# Shaping a minibinder against MraZ

A phenylalanine on a strand of the transcriptional regulator MraZ, from the Patescibacteria group, offers its aromatic ring to a binder, with hydrophobic and acidic residues nearby. Here a helical minibinder of 69 residues is mutated against that site. Each effect described rests on a computed assessment of a predicted structure, and nothing is measured.

Target sequence: MFLGTYCPNLIGKGRIALPKKIREQLVSNKIVLTVGFEKCIFGFDEKDWEEIVKPELSRPFFSDAEGRDLRRKMCMEAMVIKLGAQGRIVIPEAMMEYAGIKDKLTLIGAGDHFEIWENSRWVEYKKKIEKENI

Starting binder: GELTVAERRSSLAYQARFYRWVGEKYTVAEAWNRFFQFLRDRGITSIEEYEAAYREFELELMDEFEREQ

Predicted structure:
């Protein structure tokens, strides 16, 4: 269970140490990073990711339902990332560009996954959902 | 003043209780497959709509959590 809000330091091109509270919840030595919904990055334990995508890989193919395309898009953009010493990871440059991250990021726990946001984009997102009163 | 629903639901204490309750009801895969079904039921296919849809889905789960206490 991933919880909390963190601002880990960005060290060089896409390098961060995962917060201790996030790292402690991982059972694999690998994570999966993929595109998030609102131009952020989703992170999963590799074990959980495999279970999420399994049913999609087994489905007969006929087309059509564009809802199935979400899982395929997430798989097509997914990258398996090894954890380094002290939970260090390198975020792929393409994902950094997708999320608009240059110097400050915010990492949040979202229960069954974690998310990496450009810092100002995260602040604006929180204001938006408060205004929508949802 | 009083905390709004959104402010109360964003607290670390609330989120810890909520996500624990979700993990007791669903595996990670089951929770995600429920969201995929939520998208299909509503015909939502554009990535630009997924964040709002995920937010709505999560709010429905929070409503259920609060009813179960």
């Amino acid at each position: 269970m991933f919880l909390g809000t963190y601002c880990p330091n960005l060290i060089g091109k896409g390098r961060i140490a995962l917060p201790k509270k996030i790292r402690e919840q991982l059972v694999s030595n690998k994570i999966v990073l993929t595109v998030g919904f609102e131009k952020c990055i989703f992170g999963f334990d590799e074990k959980d990711w495999e279970e999420i995508v399994k049913p999609e890989l087994s489905r007969p193919f006929f087309s059509d339902a564009e809802g199935r395309d979400l899982r395929r898009k997430m798989c097509m953009e997914a990258m398996v990332i090894k954890l380094g010493a002290q939970g260090r990871i390198v975020i792929p440059e393409a994902m950094m560009e997708y999320a608009g991250i240059k110097d400050k990021l915010t990492l949040i726990g979202a229960g069954d996954h974690f998310e990496i946001w450009e810092n100002s984009r995260w602040v604006e997102y929180k204001k938006k959902i408060e205004k929508e009163n949802i | 003043g009083e905390l709004t629903v959104a402010e109360r639901r964003s607290s670390l204490a609330y989120q810890a209780r909520f996500y624990r309750w979700v993990g007791e009801k669903y595996t990670v895969a089951e929770a995600w497959n429920r969201f995929f079904q939520f998208l299909r039921d509503r015909g939502i296919t554009s990535i630009e709509e997924y964040e709002a849809a995920y937010r709505e889905f999560e709010l429905e789960l929070m409503d259920e959590f609060e009813r179960e206490q």

That ring is the target's Phe37, initially surrounded by the binder's Trp32 and Phe35 from helix 3 and Tyr50, Glu51 and Tyr54 from helix 4. Helix 3 also covers the target's Ile52 and Asp112, while helix 2 lies against target loops carrying Met1, Leu3, Ala110 and Gly111. Each variant is made from the current lead, the best design so far.

## 1. R20S and V28S

For the R20S and V28S variant, predicted affinity falls far below that of the starting binder. Arg20 in binder helix 2 rests against the target's Met1, and Val28 in helix 3 sits among the target's Asp48, Ile52 and Asp112. With serines at both, no reliable binding pose emerges. Small polar side chains probably cover too little surface, though the blame cannot be divided.

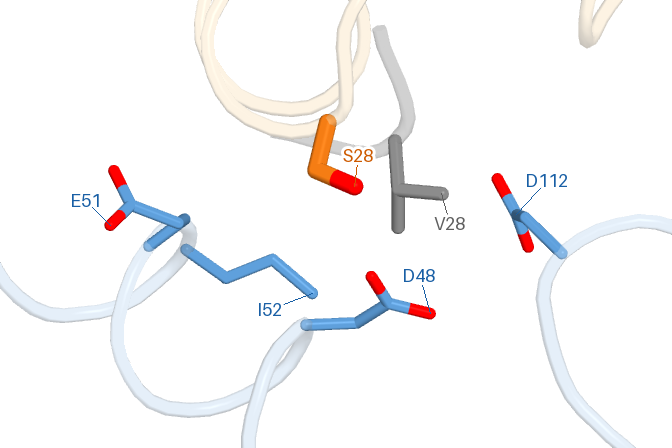
V28S overlaid on the earlier pose, with the old side chain gray, the new one orange and target residues Asp48, Glu51, Ile52 and Asp112 blue. Here and below, any dashes link polar atoms that lie close in one sampled model; a bond that most other predictions lack is treated as absent in the text.

## 2. L12E

The L12E change badly hurts predicted binding. Leu12 in binder helix 2 only grazes the target's Leu3 and Gly4, yet glutamate leaves the binder without a dependable placement. So light a contact hardly explains the loss; perhaps a charge here disturbs the binder's own packing.

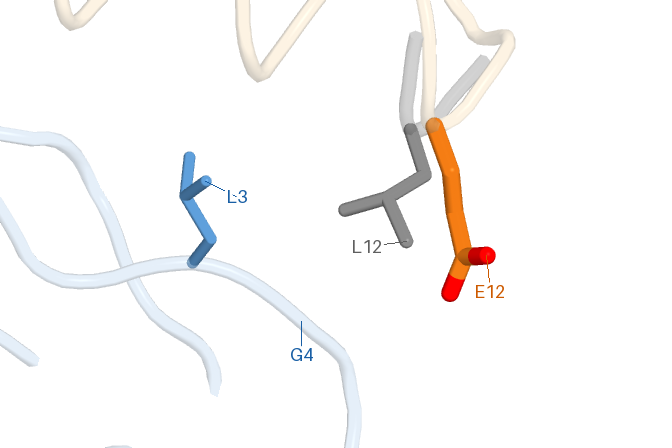
L12E superimposed on the earlier pose, beside target Leu3 and Gly4.

## 3. V28N and Y50M

If you make V28N and Y50M in this binder, modelled binding goes down sharply. Asparagine puts a polar amide where valine meets the target's Ile52, and methionine replaces a helix 4 ring lying against the target's Phe37 and Leu70. The complex becomes uncertain, and either mutation could be responsible.

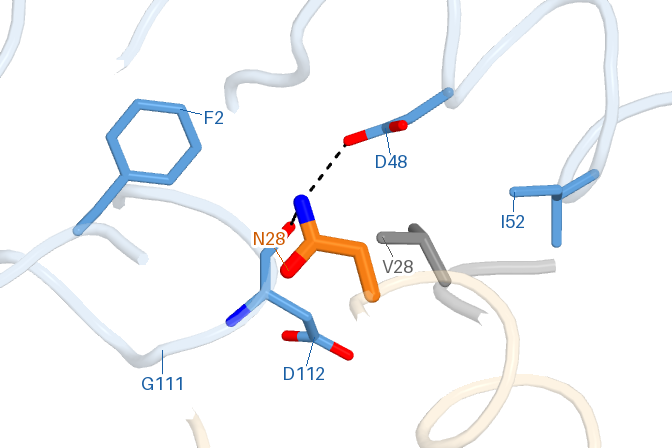
V28N among target Phe2, Asp48, Ile52, Gly111 and Asp112.

## 4. A16L and E51D

With A16L and E51D included, the binder is expected to underperform the current lead by a wide margin. Its Ala16, in helix 2, brushes the target's Met1 and Leu3. Its Glu51 lies against the target's Phe37 and Glu38 and hydrogen-bonds to Tyr125. The variant has no trustworthy pose, but leucine may crowd the first site, or the shorter aspartate may misplace its charge at the second.

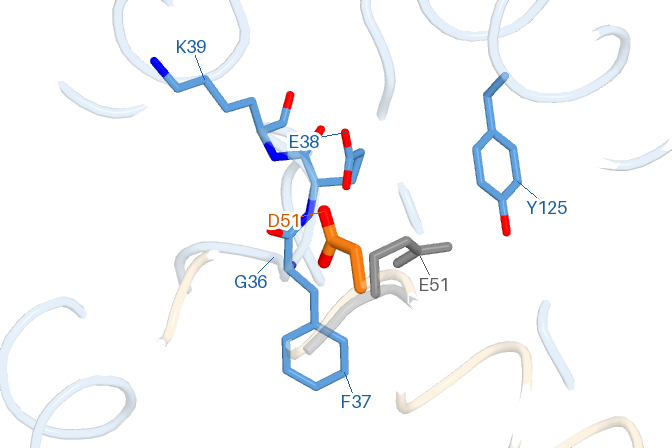
E51D overlaid on the earlier pose, near target Phe37, Glu38 and Tyr125.

## 5. Y19F and G23Q

Y19F and G23Q are together predicted to be affinity-enhancing. In binder helix 2, Phe19 keeps tyrosine's contacts with the target's Leu3, Ala110 and Gly111, while Gln23 just reaches the target's Met1, where glycine has no consistent contact. Shedding the hydroxyl may suit this nonpolar patch, and replacing glycine may steady the helix. Both mutations enter the current lead.

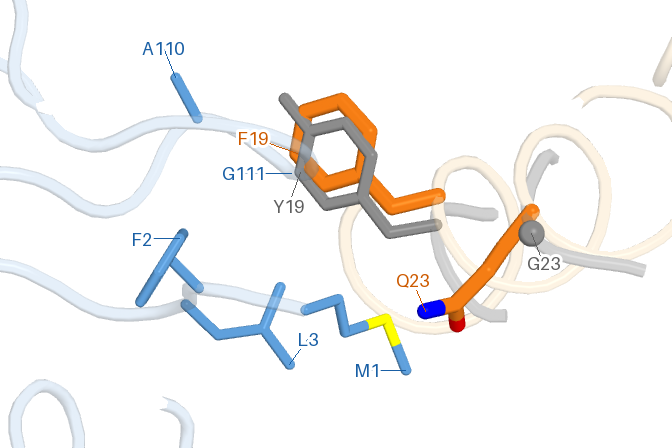
Y19F and G23Q beside target Met1, Phe2, Leu3, Ala110 and Gly111.

## 6. A29E and R55D

For the A29E and R55D variant, computed affinity falls steeply relative to the current lead. The binder's Ala29, in helix 3, touches the target's Glu51. Its Arg55, in helix 4, leans on the target's Ile129 and forms a salt bridge with Glu132. Both mutations put an acid opposite an acid, so repulsion plausibly explains why no convincing pose remains.

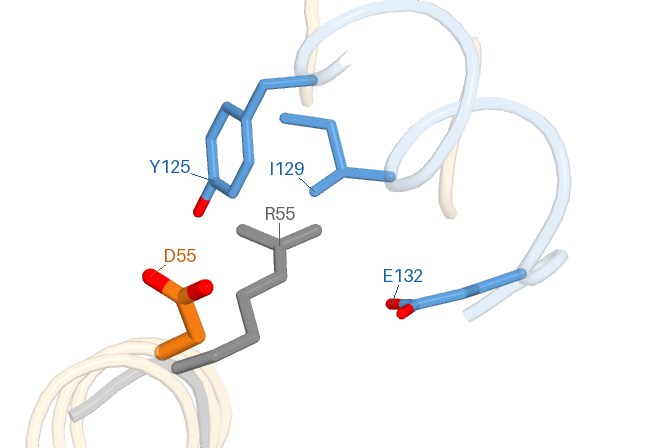
R55D placed on the earlier pose, with target Tyr125, Ile129 and Glu132.

## 7. E51V

The E51V change hurts binding in the prediction. Valine still meets the target's Phe37 and Glu38 but gives up the contact and hydrogen bond with Tyr125, while the binder's Phe36 picks up the target's Phe62. The cost may come from leaving Tyr125 without a replacement partner, or from valine's poor fit in a helix.

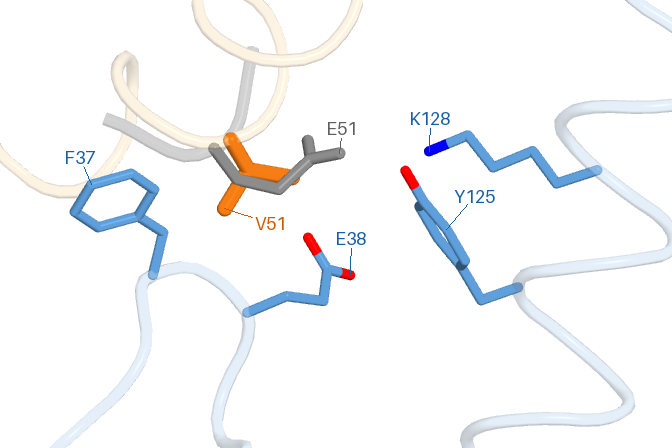
E51V with target Phe37, Glu38, Tyr125 and Lys128.

## 8. L59N

If you make L59N, predicted binding goes up. Leu59 in binder helix 4 has no lasting target contact, and asparagine only skims the target's Asn133. The contacts explain little, although a polar residue may suit this peripheral position. Asn59 is carried forward.

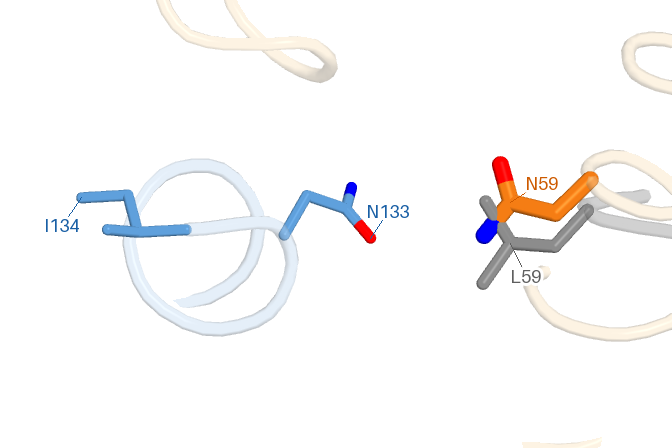
L59N near target Asn133 and Ile134.

## 9. N33H

With N33H as its only new mutation, the binder is predicted to underperform the current lead. Asn33 in binder helix 3 lightly touches the target's Ile52, whereas histidine hydrogen-bonds to that residue's backbone and rests against both Ile52 and Pro55.

Its neighbours shift, however. The binder's Trp32 gains packing with target Asp112 but loses Phe42 and Met74, and the binder's Phe36 trades target Arg71 for Ile52 and Glu56. This rearrangement may cost more than the new bond provides.

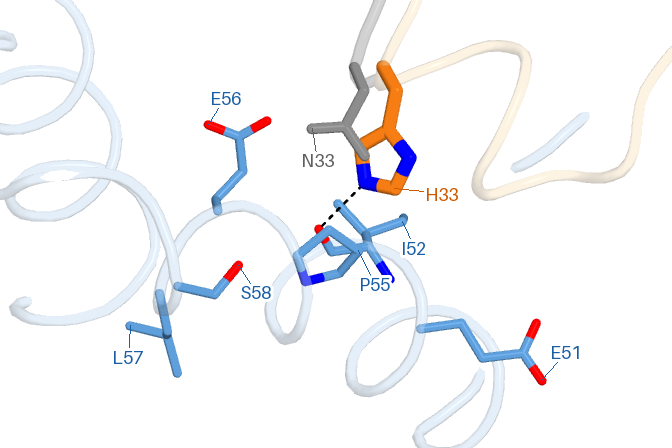
N33H beside target Ile52, Pro55, Glu56 and Leu57.

## 10. A16E and Y50M

The prediction marks A16E with Y50M as strongly affinity-reducing. Glutamate brings a charge to alanine's faint contact with the target's Met1 and Leu3, and methionine again replaces the ring against the target's Phe37 and Leu70. With no secure pose to inspect, the cause stays unresolved.

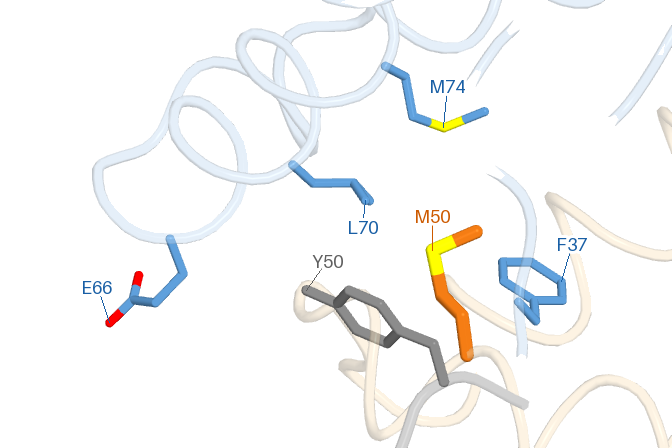
Y50M with target Phe37, Glu66, Leu70 and Met74.

## 11. F19Y, V28N and Y50M

For the F19Y, V28N and Y50M variant, modelled affinity drops far below the current lead's. The hydroxyl returns to the ring that meets the target's Met1, Leu3, Ala110 and Gly111, alongside the pair from variant 3. Packing is altered on three binder helices at once, and again the binder cannot be placed reliably.

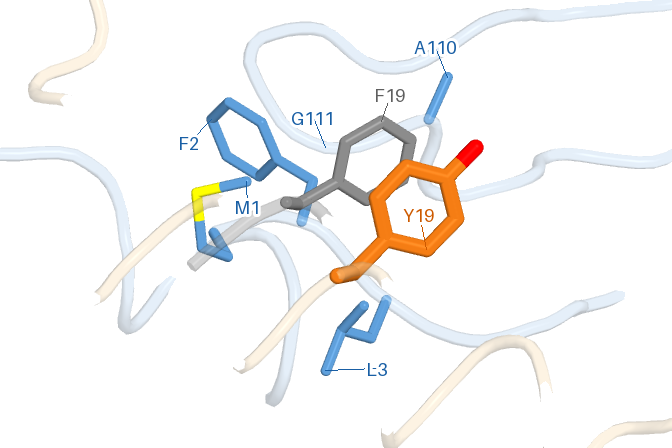
F19Y against target Met1, Phe2, Leu3, Ala110 and Gly111.

## 12. R20K and V28N

The R20K and V28N changes severely hurt predicted binding. Lysine preserves the charge beside the target's Met1, so the sharper chemical change is the amide facing the target's Asp48, Ile52 and Asp112. No clear pose survives. Every polar replacement of the binder's Val28 has accompanied a large loss, which suggests a need for nonpolar packing, though none is tested alone.

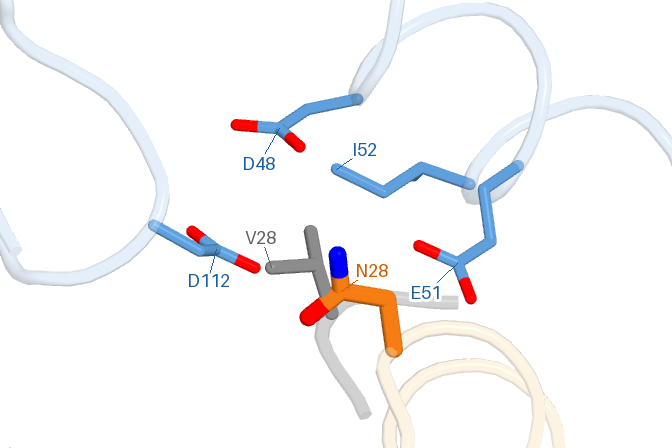
V28N near target Asp48, Glu51, Ile52 and Asp112.

## 13. E51K

If you make E51K, computed binding goes down a long way. The binder's Glu51 sits close to the target's similarly charged Glu38, so a charge reversal looks attractive, yet it yields no dependable complex. Lysine may fit poorly beside the target's Phe37 or fail to replace the bond to Tyr125. Charge alone does not account for this position.

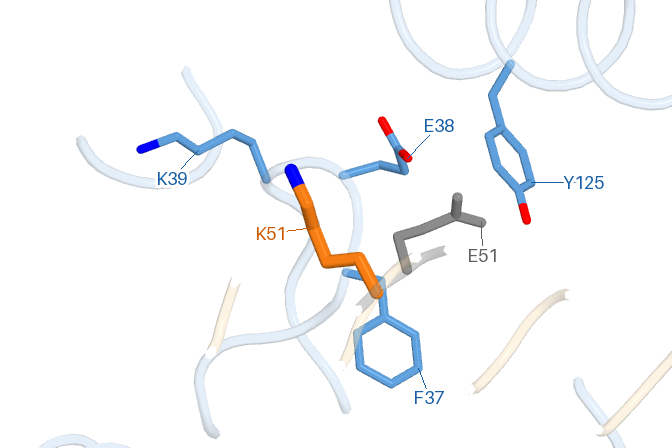
E51K with target Phe37, Glu38, Lys39 and Tyr125.

## 14. F19Y and N33H

With F19Y and N33H included, the binder is expected to trail the current lead badly. Tyrosine adds a hydroxyl near the target's Leu3 and Ala110, histidine adds bulk near its Ile52, and the pose becomes doubtful. The loss exceeds that of N33H alone, which supports phenylalanine at binder position 19.

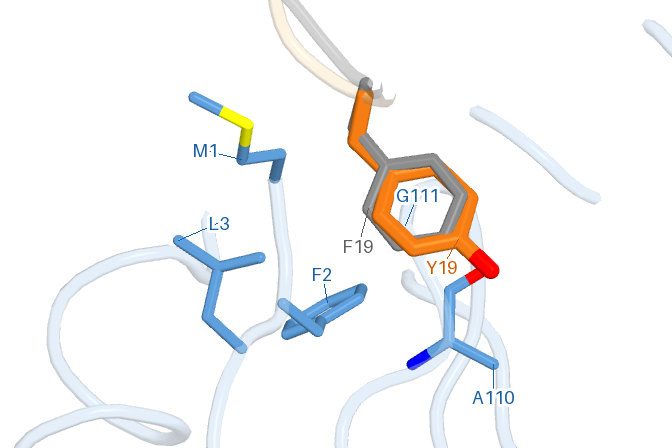
F19Y superimposed on the earlier pose, near target Met1, Leu3, Ala110 and Gly111.

## 15. A16E and E51G

A16E with E51G comes out as affinity-enhancing in the prediction. The binder's Glu16 settles against the target's Leu3, which alanine only brushes. Gly51 retains just a light touch on the target's Phe37 and Glu38, losing both the bond to Tyr125 and the close approach of like charges.

The binder's Arg55 now forms a salt bridge with target Glu38, and it both contacts and hydrogen-bonds to target Tyr125. Glycine may make room for this substitute partner in a way that valine, aspartate and lysine do not. Neither mutation is isolated, and both join the current lead.

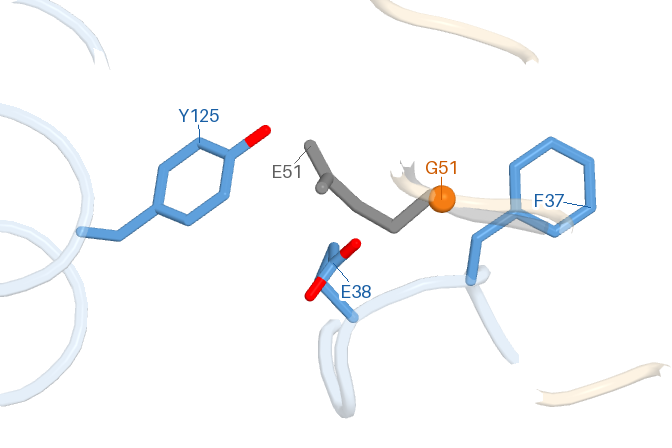
E51G beside target Phe37, Glu38 and Tyr125.

## 16. A31K, N33H and Y50M

For the A31K, N33H and Y50M variant, predicted affinity rises above the current lead's. In binder helix 3, Lys31 turns alanine's slight contact with target Asp112 into a salt bridge. His33 exchanges asparagine's hydrogen bond to the backbone of target Leu57 for one to that of Ile52, and also meets Pro55. The binder's Met50 keeps tyrosine's target partners, Phe37 and Leu70. Elsewhere, binder Ile47 leaves target Lys73, and binder Arg55 loses its hydrogen bond to target Tyr125.

The new salt bridge is a plausible source of the gain, but it is not tested separately. All three mutations are kept. The current lead now contains the mutations of variants 9 and 10, so their effects evidently depend on the surrounding sequence.

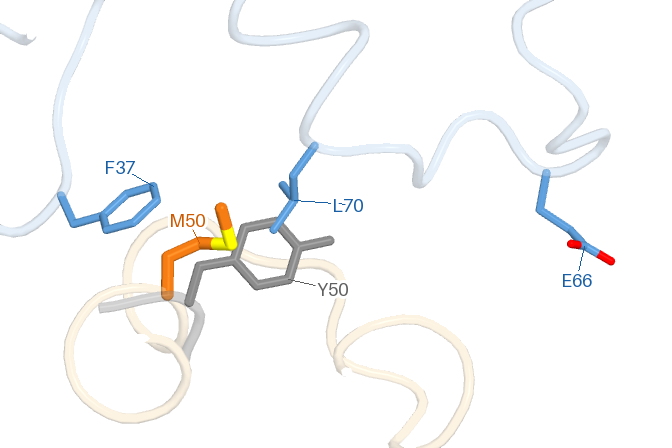
Y50M against target Phe37, Glu66 and Leu70.

## 17. Y54A and R55V

The Y54A and R55V changes greatly hurt modelled binding. The binder's Ala54 still touches target Phe37, but without tyrosine's broad ring. Val55 loses arginine's salt bridges to target Glu38 and Glu132 and only skims Tyr125, Ile129 and Ile134.

Binder helix 3 shifts too: Val28, Ala29 and Trp32 lose target Asp48, Glu51 and Phe37, respectively. New contacts from binder Trp32 to target Val53, and from binder Phe36 to target Leu57 and Phe62, apparently do not compensate. Neither mutation is kept.

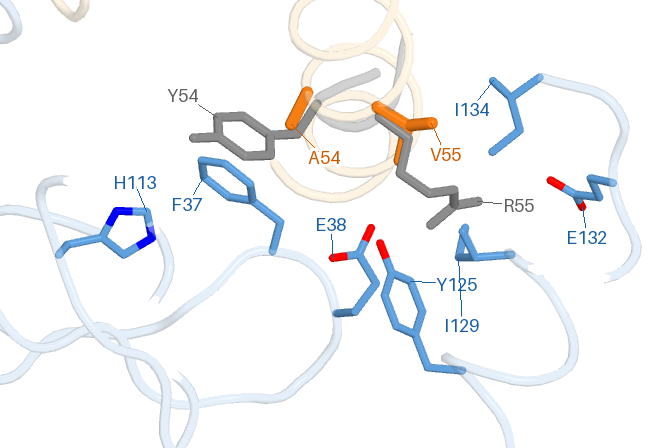
Y54A and R55V with target Phe37, Glu38, Tyr125, Ile129 and Glu132.

## The resulting design

Variant 16 is the best overall, with a confidently modelled interface and far better predicted binding than the start. It carries A16E, Y19F, G23Q, A31K, N33H, Y50M, E51G and L59N.

Final binder: GELTVAERRSSLAYQERFFRWVQEKYTVAEKWHRFFQFLRDRGITSIEEMGAAYREFENELMDEFEREQ

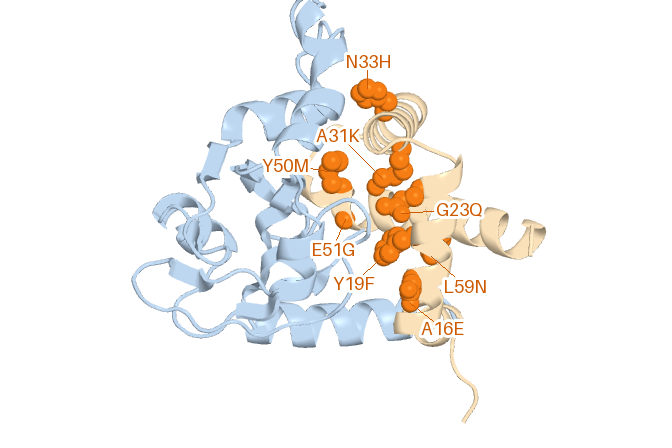
The final complex, with the target pale blue, the binder pale orange and side chains that differ from the start as orange spheres.

## What MraZ wants from a binder

The predictions favor a hydrophobic enclosure for the target's Phe37, built from binder Trp32, Phe35, Tyr54 and methionine or tyrosine at position 50. Trp32 also reaches target Phe42, Phe44, Ile52 and His113 and hydrogen-bonds to Asp112, though its importance is inferred from contacts alone. Nonpolar binder Val28 and Phe36 cover target Ile52, and binder Phe19 suits the target's Leu3, Ala110 and Gly111.

Around this core, the favored design offers positive charges to target acids: Lys31 to Asp112, and Arg55 to Glu38 and Glu132. Glycine at binder position 51, tested together with Glu16, appears to leave room for that arginine.

On the binder, the predictions disfavor glutamate at 12 and valine or lysine at 51. Combined mutations also argue against polar residues at 28, acids at 29 and 55, and trimming 54 and 55 together. Glu16, His33 and Met50 each appear in both gains and losses, so they are best judged with the mutations that accompany them.